Client: The target is a bacterial KilA-N DNA-binding domain-containing protein: MNNIVKFEEVEKKIINLRKQKVIIDSDVAKLYGVETRDVNKAVKNNLDKFPVGYIYELTAGELDNLRGEFSTTKFSKTRALPKAFTEKGLYMLATIIKSKRAT

My starting nanobody, numbered sequentially along the chain like the target, is: DVQLQESGGGLVQAGGSLRLSCAASGSVTFDLLAGWWRQAPGKEREFVARITVLIFIELADSVKGRFTISIDSAENTLALQMNRLKPEDTAVYYCFAEDGGDYWGQGTQVTVSS

In silico complex, binder last:
Amino acid sequence: MNNIVKFEEVEKKIINLRKQKVIIDSDVAKLYGVETRDVNKAVKNNLDKFPVGYIYELTAGELDNLRGEFSTTKFSKTRALPKAFTEKGLYMLATIIKSKRAT
Amino acid sequence: DVQLQESGGGLVQAGGSLRLSCAASGSVTFDLLAGWWRQAPGKEREFVARITVLIFIELADSVKGRFTISIDSAENTLALQMNRLKPEDTAVYYCFAEDGGDYWGQGTQVTVSS
């Protein structure tokens, strides 16, 4: 099933980080119907395809600001800081995922 | 072999609306990059709107607030809703998809009379 969310739901997942529009790894996973660990594994296995500016790891301060802005505790239990994908980073990720399925 | 087919163009009065549609066939999808470009007589083809990875929307400044781009993945269609049309929006509108290659539609004429 191609479970593509509506654009109004997608816009709620886009955040501003360091003056760029990004989407965090857990939301990327939800949009693609995979687990967050699968997203991160794809990045790890293809690090050379993600130059500076494609992916940001949030600082603890940035995460605290997001928690206050969204009034959520979804990050309170984890020690790992989420990754955030720019448009270029997500395009590269999508290309990698699509290429993995092609043969 | 036509893999992108536009429809919905036509003649409309200034201030009016049109909805363009683009159907993709075969293995072509709008999942990586999809968008609309236009070309007026005597001008170069110019960017109108795109969606990248079903998430990031960009609109040309000249159409912001008036045009809306959308994808229906179940129907495999790309749409452009054009509101408050102006004579300078008159052009041939081309559907575009990047999905393992570049795919262009044949274009649909939009004419906005004053």

How does it sit?

Consultant: Every structure and outcome here is a computed prediction, with no assay behind it. CDR2 makes most of the contact. The binder's Val53, Ile55 and Phe56 gather around target Leu90, its Thr52 hydrogen-bonds to target Glu87, and its Ile51, Ile57 and framework Ser70 meet target Phe7. In CDR1, Leu32 rests on target Ala94. In CDR3, Glu98 hydrogen-bonds to target Tyr91, and Asp99 forms a salt bridge with target Lys98.

Client: What does T52I+L54G do to binding?

Consultant: Negative, by prediction. The binder can no longer be placed reliably. Isoleucine lacks the hydroxyl that Thr52 offers target Glu87, while glycine removes light contact with target Phe7 and Val10 and may loosen CDR2. Either mutation could be responsible.

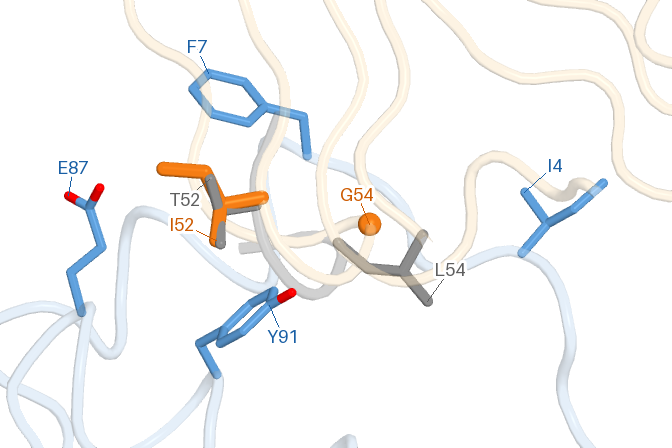
T52I+L54G near target Ile4, Phe7, Glu87 and Tyr91, with old side chains gray, new ones orange and target residues blue. Each close-up shows one of several predicted models, with close polar atoms joined by dashes; the text follows the consensus of the predictions, so the two can differ.

Client: True or false: F56P would boost affinity.

Consultant: False; predicted affinity falls steeply, and no dependable pose emerges. Phe56 lies against target Lys21, Thr86, Glu87 and Leu90. Proline probably cannot cover that surface, and it also constrains the loop's backbone.

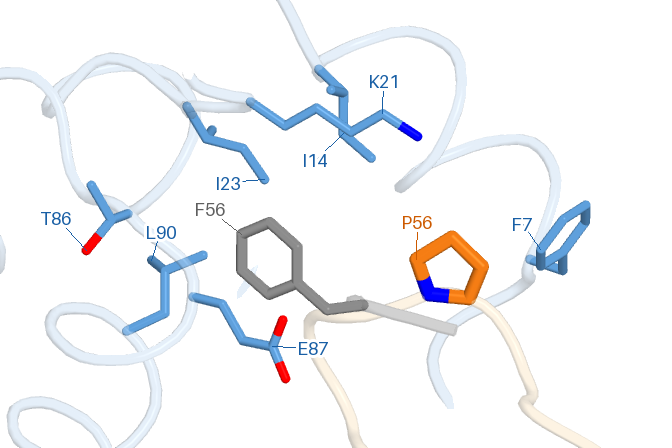
F56P with target Ile14, Lys21, Ile23, Glu87 and Leu90.

Client: Does T29Q+L33I leave affinity intact?

Consultant: Predicted affinity actually increases, and this becomes the working design. In CDR1, position 29 only grazes target Lys98 before and after, while position 33 goes from brushing target Tyr91 to nestling against it. Isoleucine's branching may suit that ring, though the two mutations share the credit.

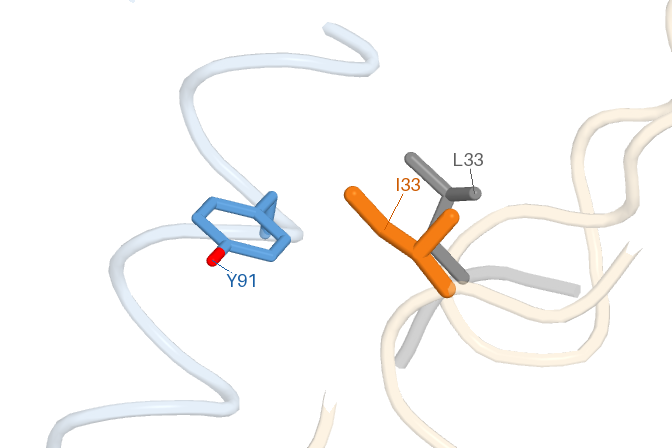
L33I beside target Tyr91.

Client: What's the likely effect of V53Y?

Consultant: Likely a large loss in binding, with the pose left uncertain. Val53 sits against the target's helical Leu90 and Tyr91, where there is presumably too little room for an aromatic ring.

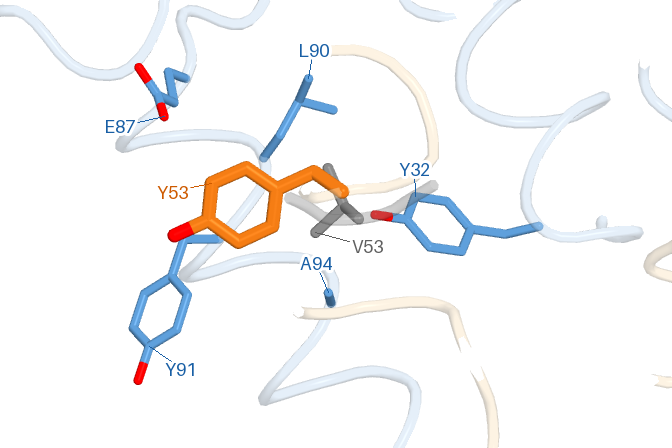
V53Y among target Tyr32, Glu87, Leu90, Tyr91 and Ala94.

Client: Is L32N expected to increase affinity?

Consultant: No; a large decrease is expected, and the binder finds no convincing placement. Its Leu32 covers target Ala94, Thr95 and Lys98. Asparagine is similar in size but polar, so it probably suits that stretch of helix poorly.

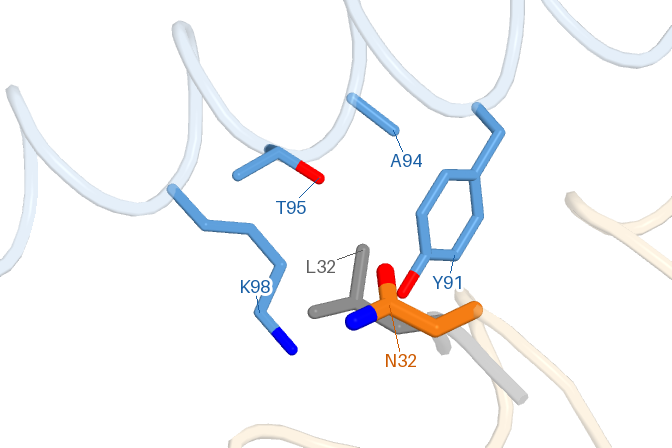
L32N facing target Tyr91, Ala94, Thr95 and Lys98.

Client: Would I57F hurt how the binder sticks?

Consultant: No, it's predicted to help, and it joins the working design. Ile57 meets only target Phe7, whereas the new ring also reaches Val5, Lys6 and Val10. Binder Leu54 gains target Val5, framework Asp72 meets target Ile4, and framework Ser73 makes a backbone hydrogen bond with target Asn3. The ring seems to help settle the target's N-terminal segment against the nanobody.

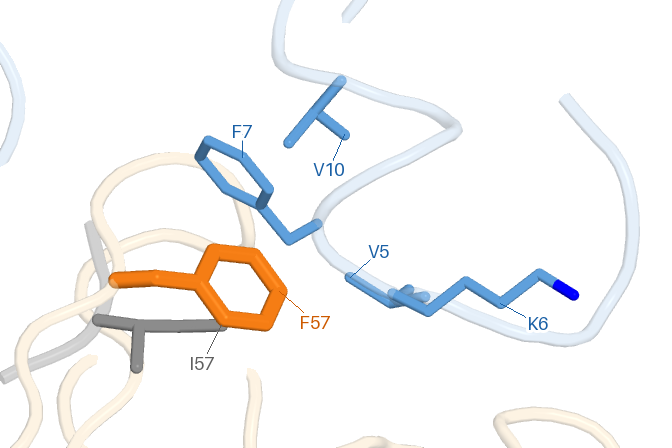
I57F with target Val5, Lys6, Phe7 and Val10.

Client: What's the effect of D99K?

Consultant: Negative, and strongly so in the prediction. The salt bridge to target Lys98 disappears, and the new lysine merely skims target Ala94. Binder Leu32 also loses both those target residues, despite new contacts elsewhere. Putting like charges together plausibly pushes this edge apart.

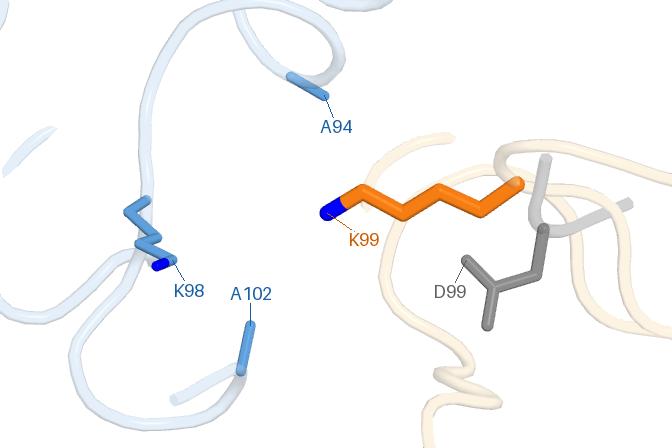
D99K near target Ala94, Lys98 and Ala102.

Client: True or false: V53A would boost affinity.

Consultant: True, predicted affinity goes up, so the working design takes Ala53. It gives up target Tyr91, keeps Leu90 and gains a backbone hydrogen bond to target Tyr32. Binder Arg50 now forms a salt bridge with target Glu87, and binder Ile55 trades target Val10 and Ile14 for Tyr32. The smaller side chain apparently lets CDR2 seat differently.

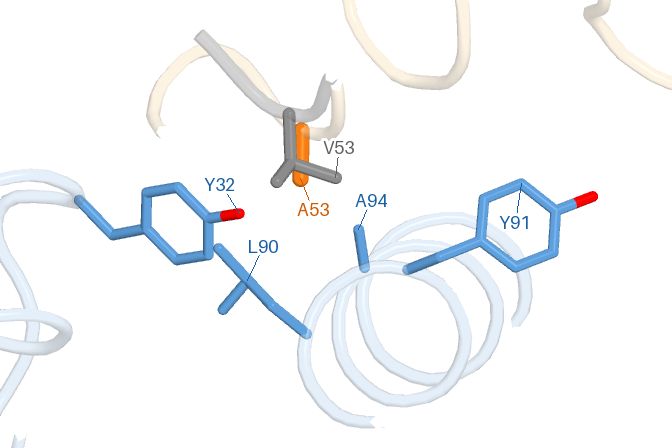
V53A among target Tyr32, Leu90, Tyr91 and Ala94.

Client: Does Q29D leave affinity intact?

Consultant: Yes, predicted affinity is about the same, and Gln29 stays. Asp29 turns a glancing contact with target Lys98 into a salt bridge, but binder Asp31 loses its own bridge to that lysine. The exchange seems to cancel out.

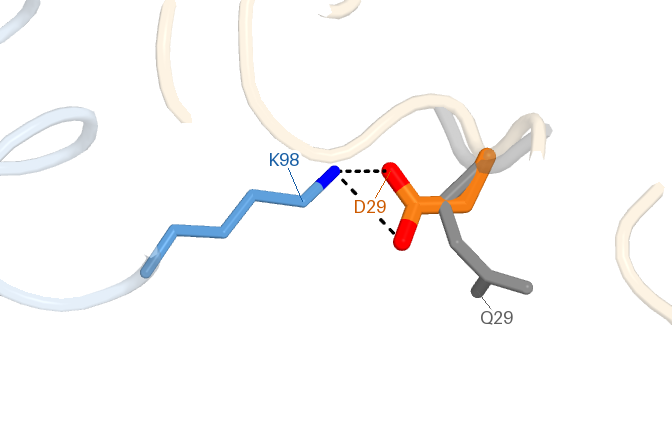
Q29D beside target Lys98.

Client: What's the likely effect of F57L?

Consultant: Likely a loss in binding. Leucine leaves the patch from target Val5 to Val10 and only brushes Glu11. Framework Ile71 loses its side of the contact with target Val5, and Ser73 its bond to target Asn3. Being hydrophobic appears insufficient here.

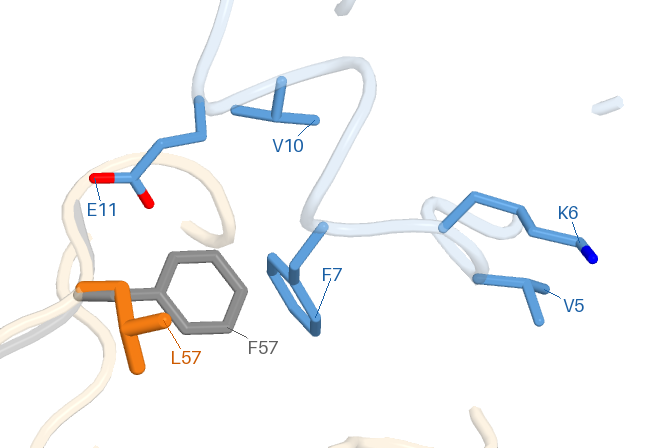
F57L with target Val5, Lys6, Phe7, Val10 and Glu11.

Client: Is F57Y expected to increase affinity?

Consultant: No; a decrease is expected. Tyrosine keeps only target Phe7, while binder Leu54 and Ile71 let go of target Val5, including Ile71's backbone hydrogen bond. The added hydroxyl may be hard to accommodate in this largely nonpolar spot.

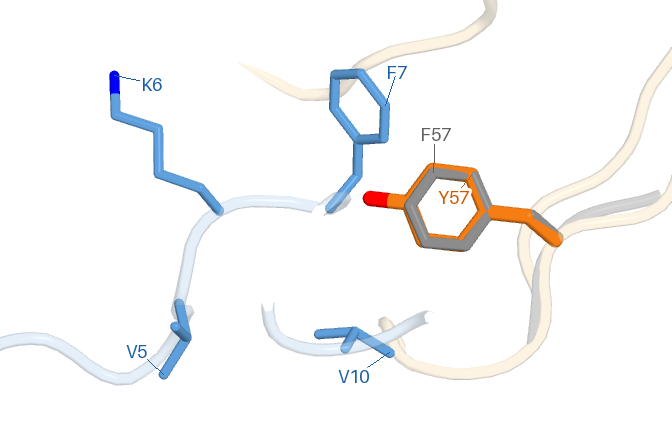
F57Y against target Val5, Lys6, Phe7 and Val10.

Client: Would E98F hurt how it sticks?

Consultant: Yes, it's predicted to hurt badly. Phenylalanine still touches target Tyr91 but cannot accept the hydrogen bond that glutamate does, and binder Leu32 slips off target Thr95. That tyrosine seems to need a polar partner here.

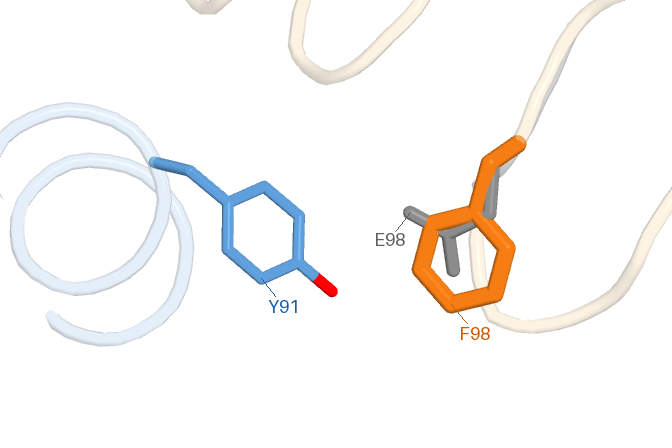
E98F beside target Tyr91.

Client: And the effect of A53Y?

Consultant: Negative, by a wide predicted margin. Ala53 fits against target Leu90 with its backbone bonded to target Tyr32, but tyrosine yields no trustworthy pose. With alanine ahead of valine and tyrosine far behind both, space looks like the constraint.

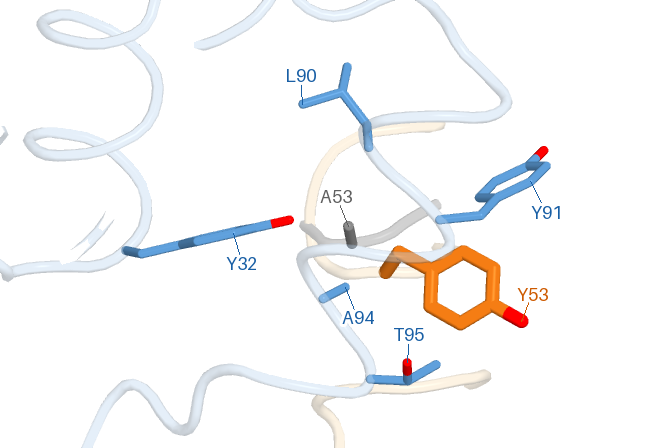
A53Y among target Tyr32, Leu90, Tyr91, Ala94 and Thr95.

Client: True or false: F57L+D99E would boost affinity.

Consultant: False; predicted affinity goes far down. Leu57 again leaves its patch, just skimming target Glu11 and Lys21, while Glu99 keeps the salt bridge to target Lys98. The drop exceeds that of F57L alone, suggesting the longer acid has a cost, though its contacts don't show why.

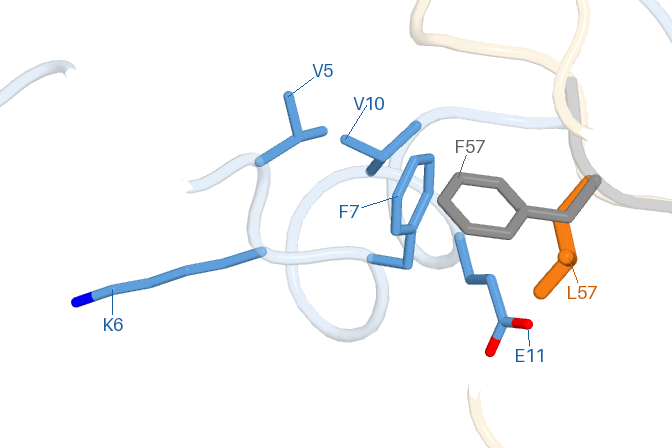
F57L with target Val5, Lys6, Phe7, Val10 and Glu11.

Client: Does I33F leave affinity intact?

Consultant: No, modelled affinity drops sharply. Both side chains contact target Tyr91, but with phenylalanine, binder Glu98 no longer lies snugly against that tyrosine. The ring may crowd its neighbour, although so small a change hardly explains the size of the loss.

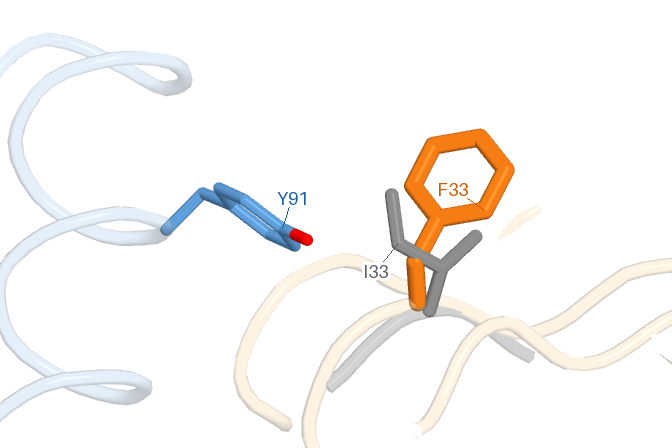
I33F beside target Tyr91.

Client: What's the likely effect of F57T?

Consultant: Likely a loss in binding. Threonine makes only faint contact with target Phe7 and Glu11, and binder Leu54 and Ile71 release target Val5. A short polar side chain presumably cannot support that segment as phenylalanine does.

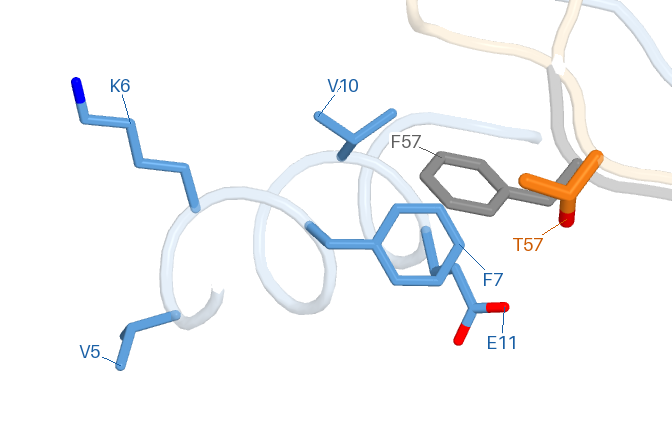
F57T with target Val5, Lys6, Phe7, Val10 and Glu11.

Client: Is T52I expected to increase affinity?

Consultant: No; little change is expected, and Thr52 stays. Isoleucine keeps contact with target Glu87 and Tyr91, although both the hydrogen bond and binder Arg50's salt bridge to Glu87 go. Nonpolar contact may compensate. This casts suspicion on L54G in the earlier pair, but the surrounding design has changed since then.

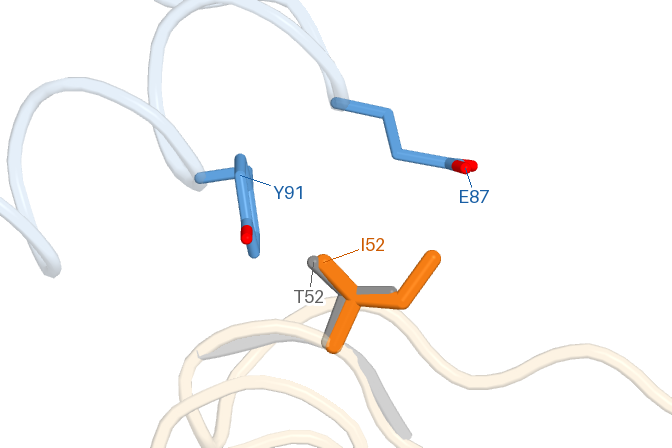
T52I next to target Glu87 and Tyr91.

Client: Would F56I hurt how it sticks?

Consultant: Yes, it's predicted to hurt a great deal. In the working design, Phe56 spans target Ile14, the strand from Lys21 to Ile23, and Thr86, Glu87 and Leu90. Isoleucine keeps only the last two, and binder Arg50 loses its bridge to target Glu87. The ring's breadth is probably what counts.

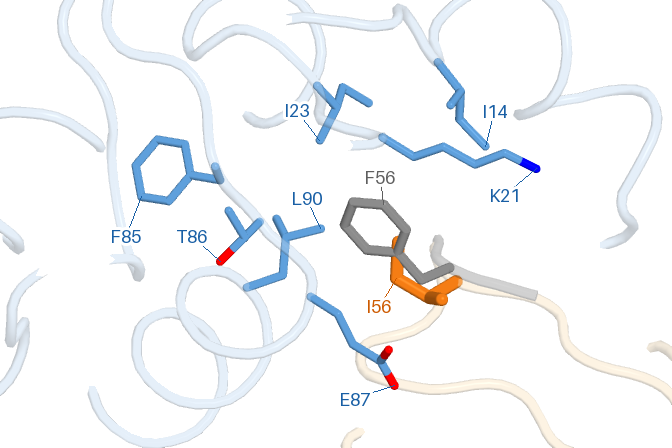
F56I among target Ile14, Lys21, Ile23, Thr86, Glu87 and Leu90.

Client: What does L32Y do?

Consultant: Negative, with a large predicted loss and no reliable pose. Tyrosine is probably too bulky for leucine's place against target Ala94, Thr95 and Lys98. Taken with asparagine, that points to a need for both moderate size and nonpolar character.

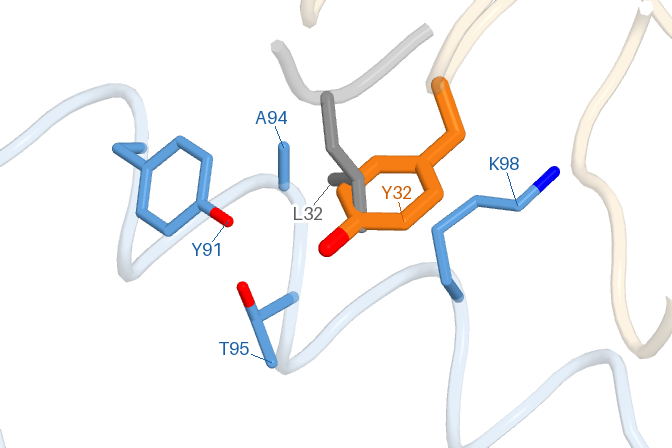
L32Y facing target Tyr91, Ala94, Thr95 and Lys98.

Client: Which design comes out best overall?

Consultant: The one carrying T29Q+L33I+V53A+I57F, which has a confidently modelled interface and is predicted to bind far better than the start: DVQLQESGGGLVQAGGSLRLSCAASGSVQFDLIAGWWRQAPGKEREFVARITALIFFELADSVKGRFTISIDSAENTLALQMNRLKPEDTAVYYCFAEDGGDYWGQGTQVTVSS

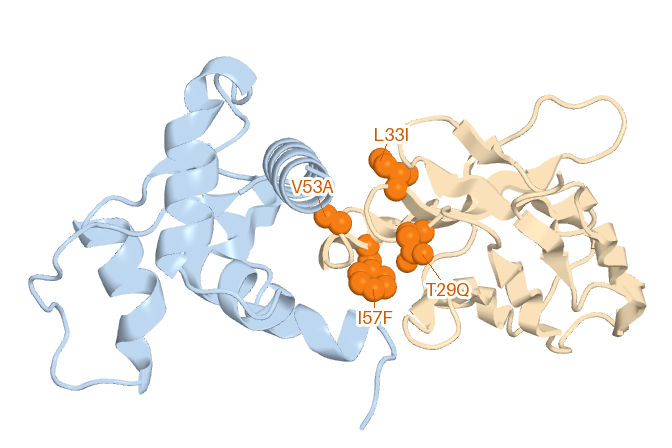
The whole final complex, with the target pale blue, the binder pale orange and side chains that differ from the start as orange spheres.

Client: So what does this target want from a binder?

Consultant: The predictions favor two phenylalanines in CDR2. Phe56 fills the surface between the target's Ile23 strand and Leu90 helix, while Phe57 meets the target's N-terminal segment, which also forms backbone bonds with the framework. Beside them, position 53 does best small, letting its backbone approach target Tyr32.

Along the target's helix from Tyr91 to Lys98, they favor medium aliphatic side chains, binder Leu32 and Ile33, together with binder Glu98 to hydrogen-bond the tyrosine and Asp99 to pair with the lysine. Binder positions 29 and 52 look more tolerant, and gaining or losing a polar bond there need not shift predicted affinity.

They argue against aromatic bulk at binder positions 32, 33, 53 and 98, asparagine at 32, a positive charge facing target Lys98, and giving up either CDR2 phenylalanine, even for tyrosine at 57.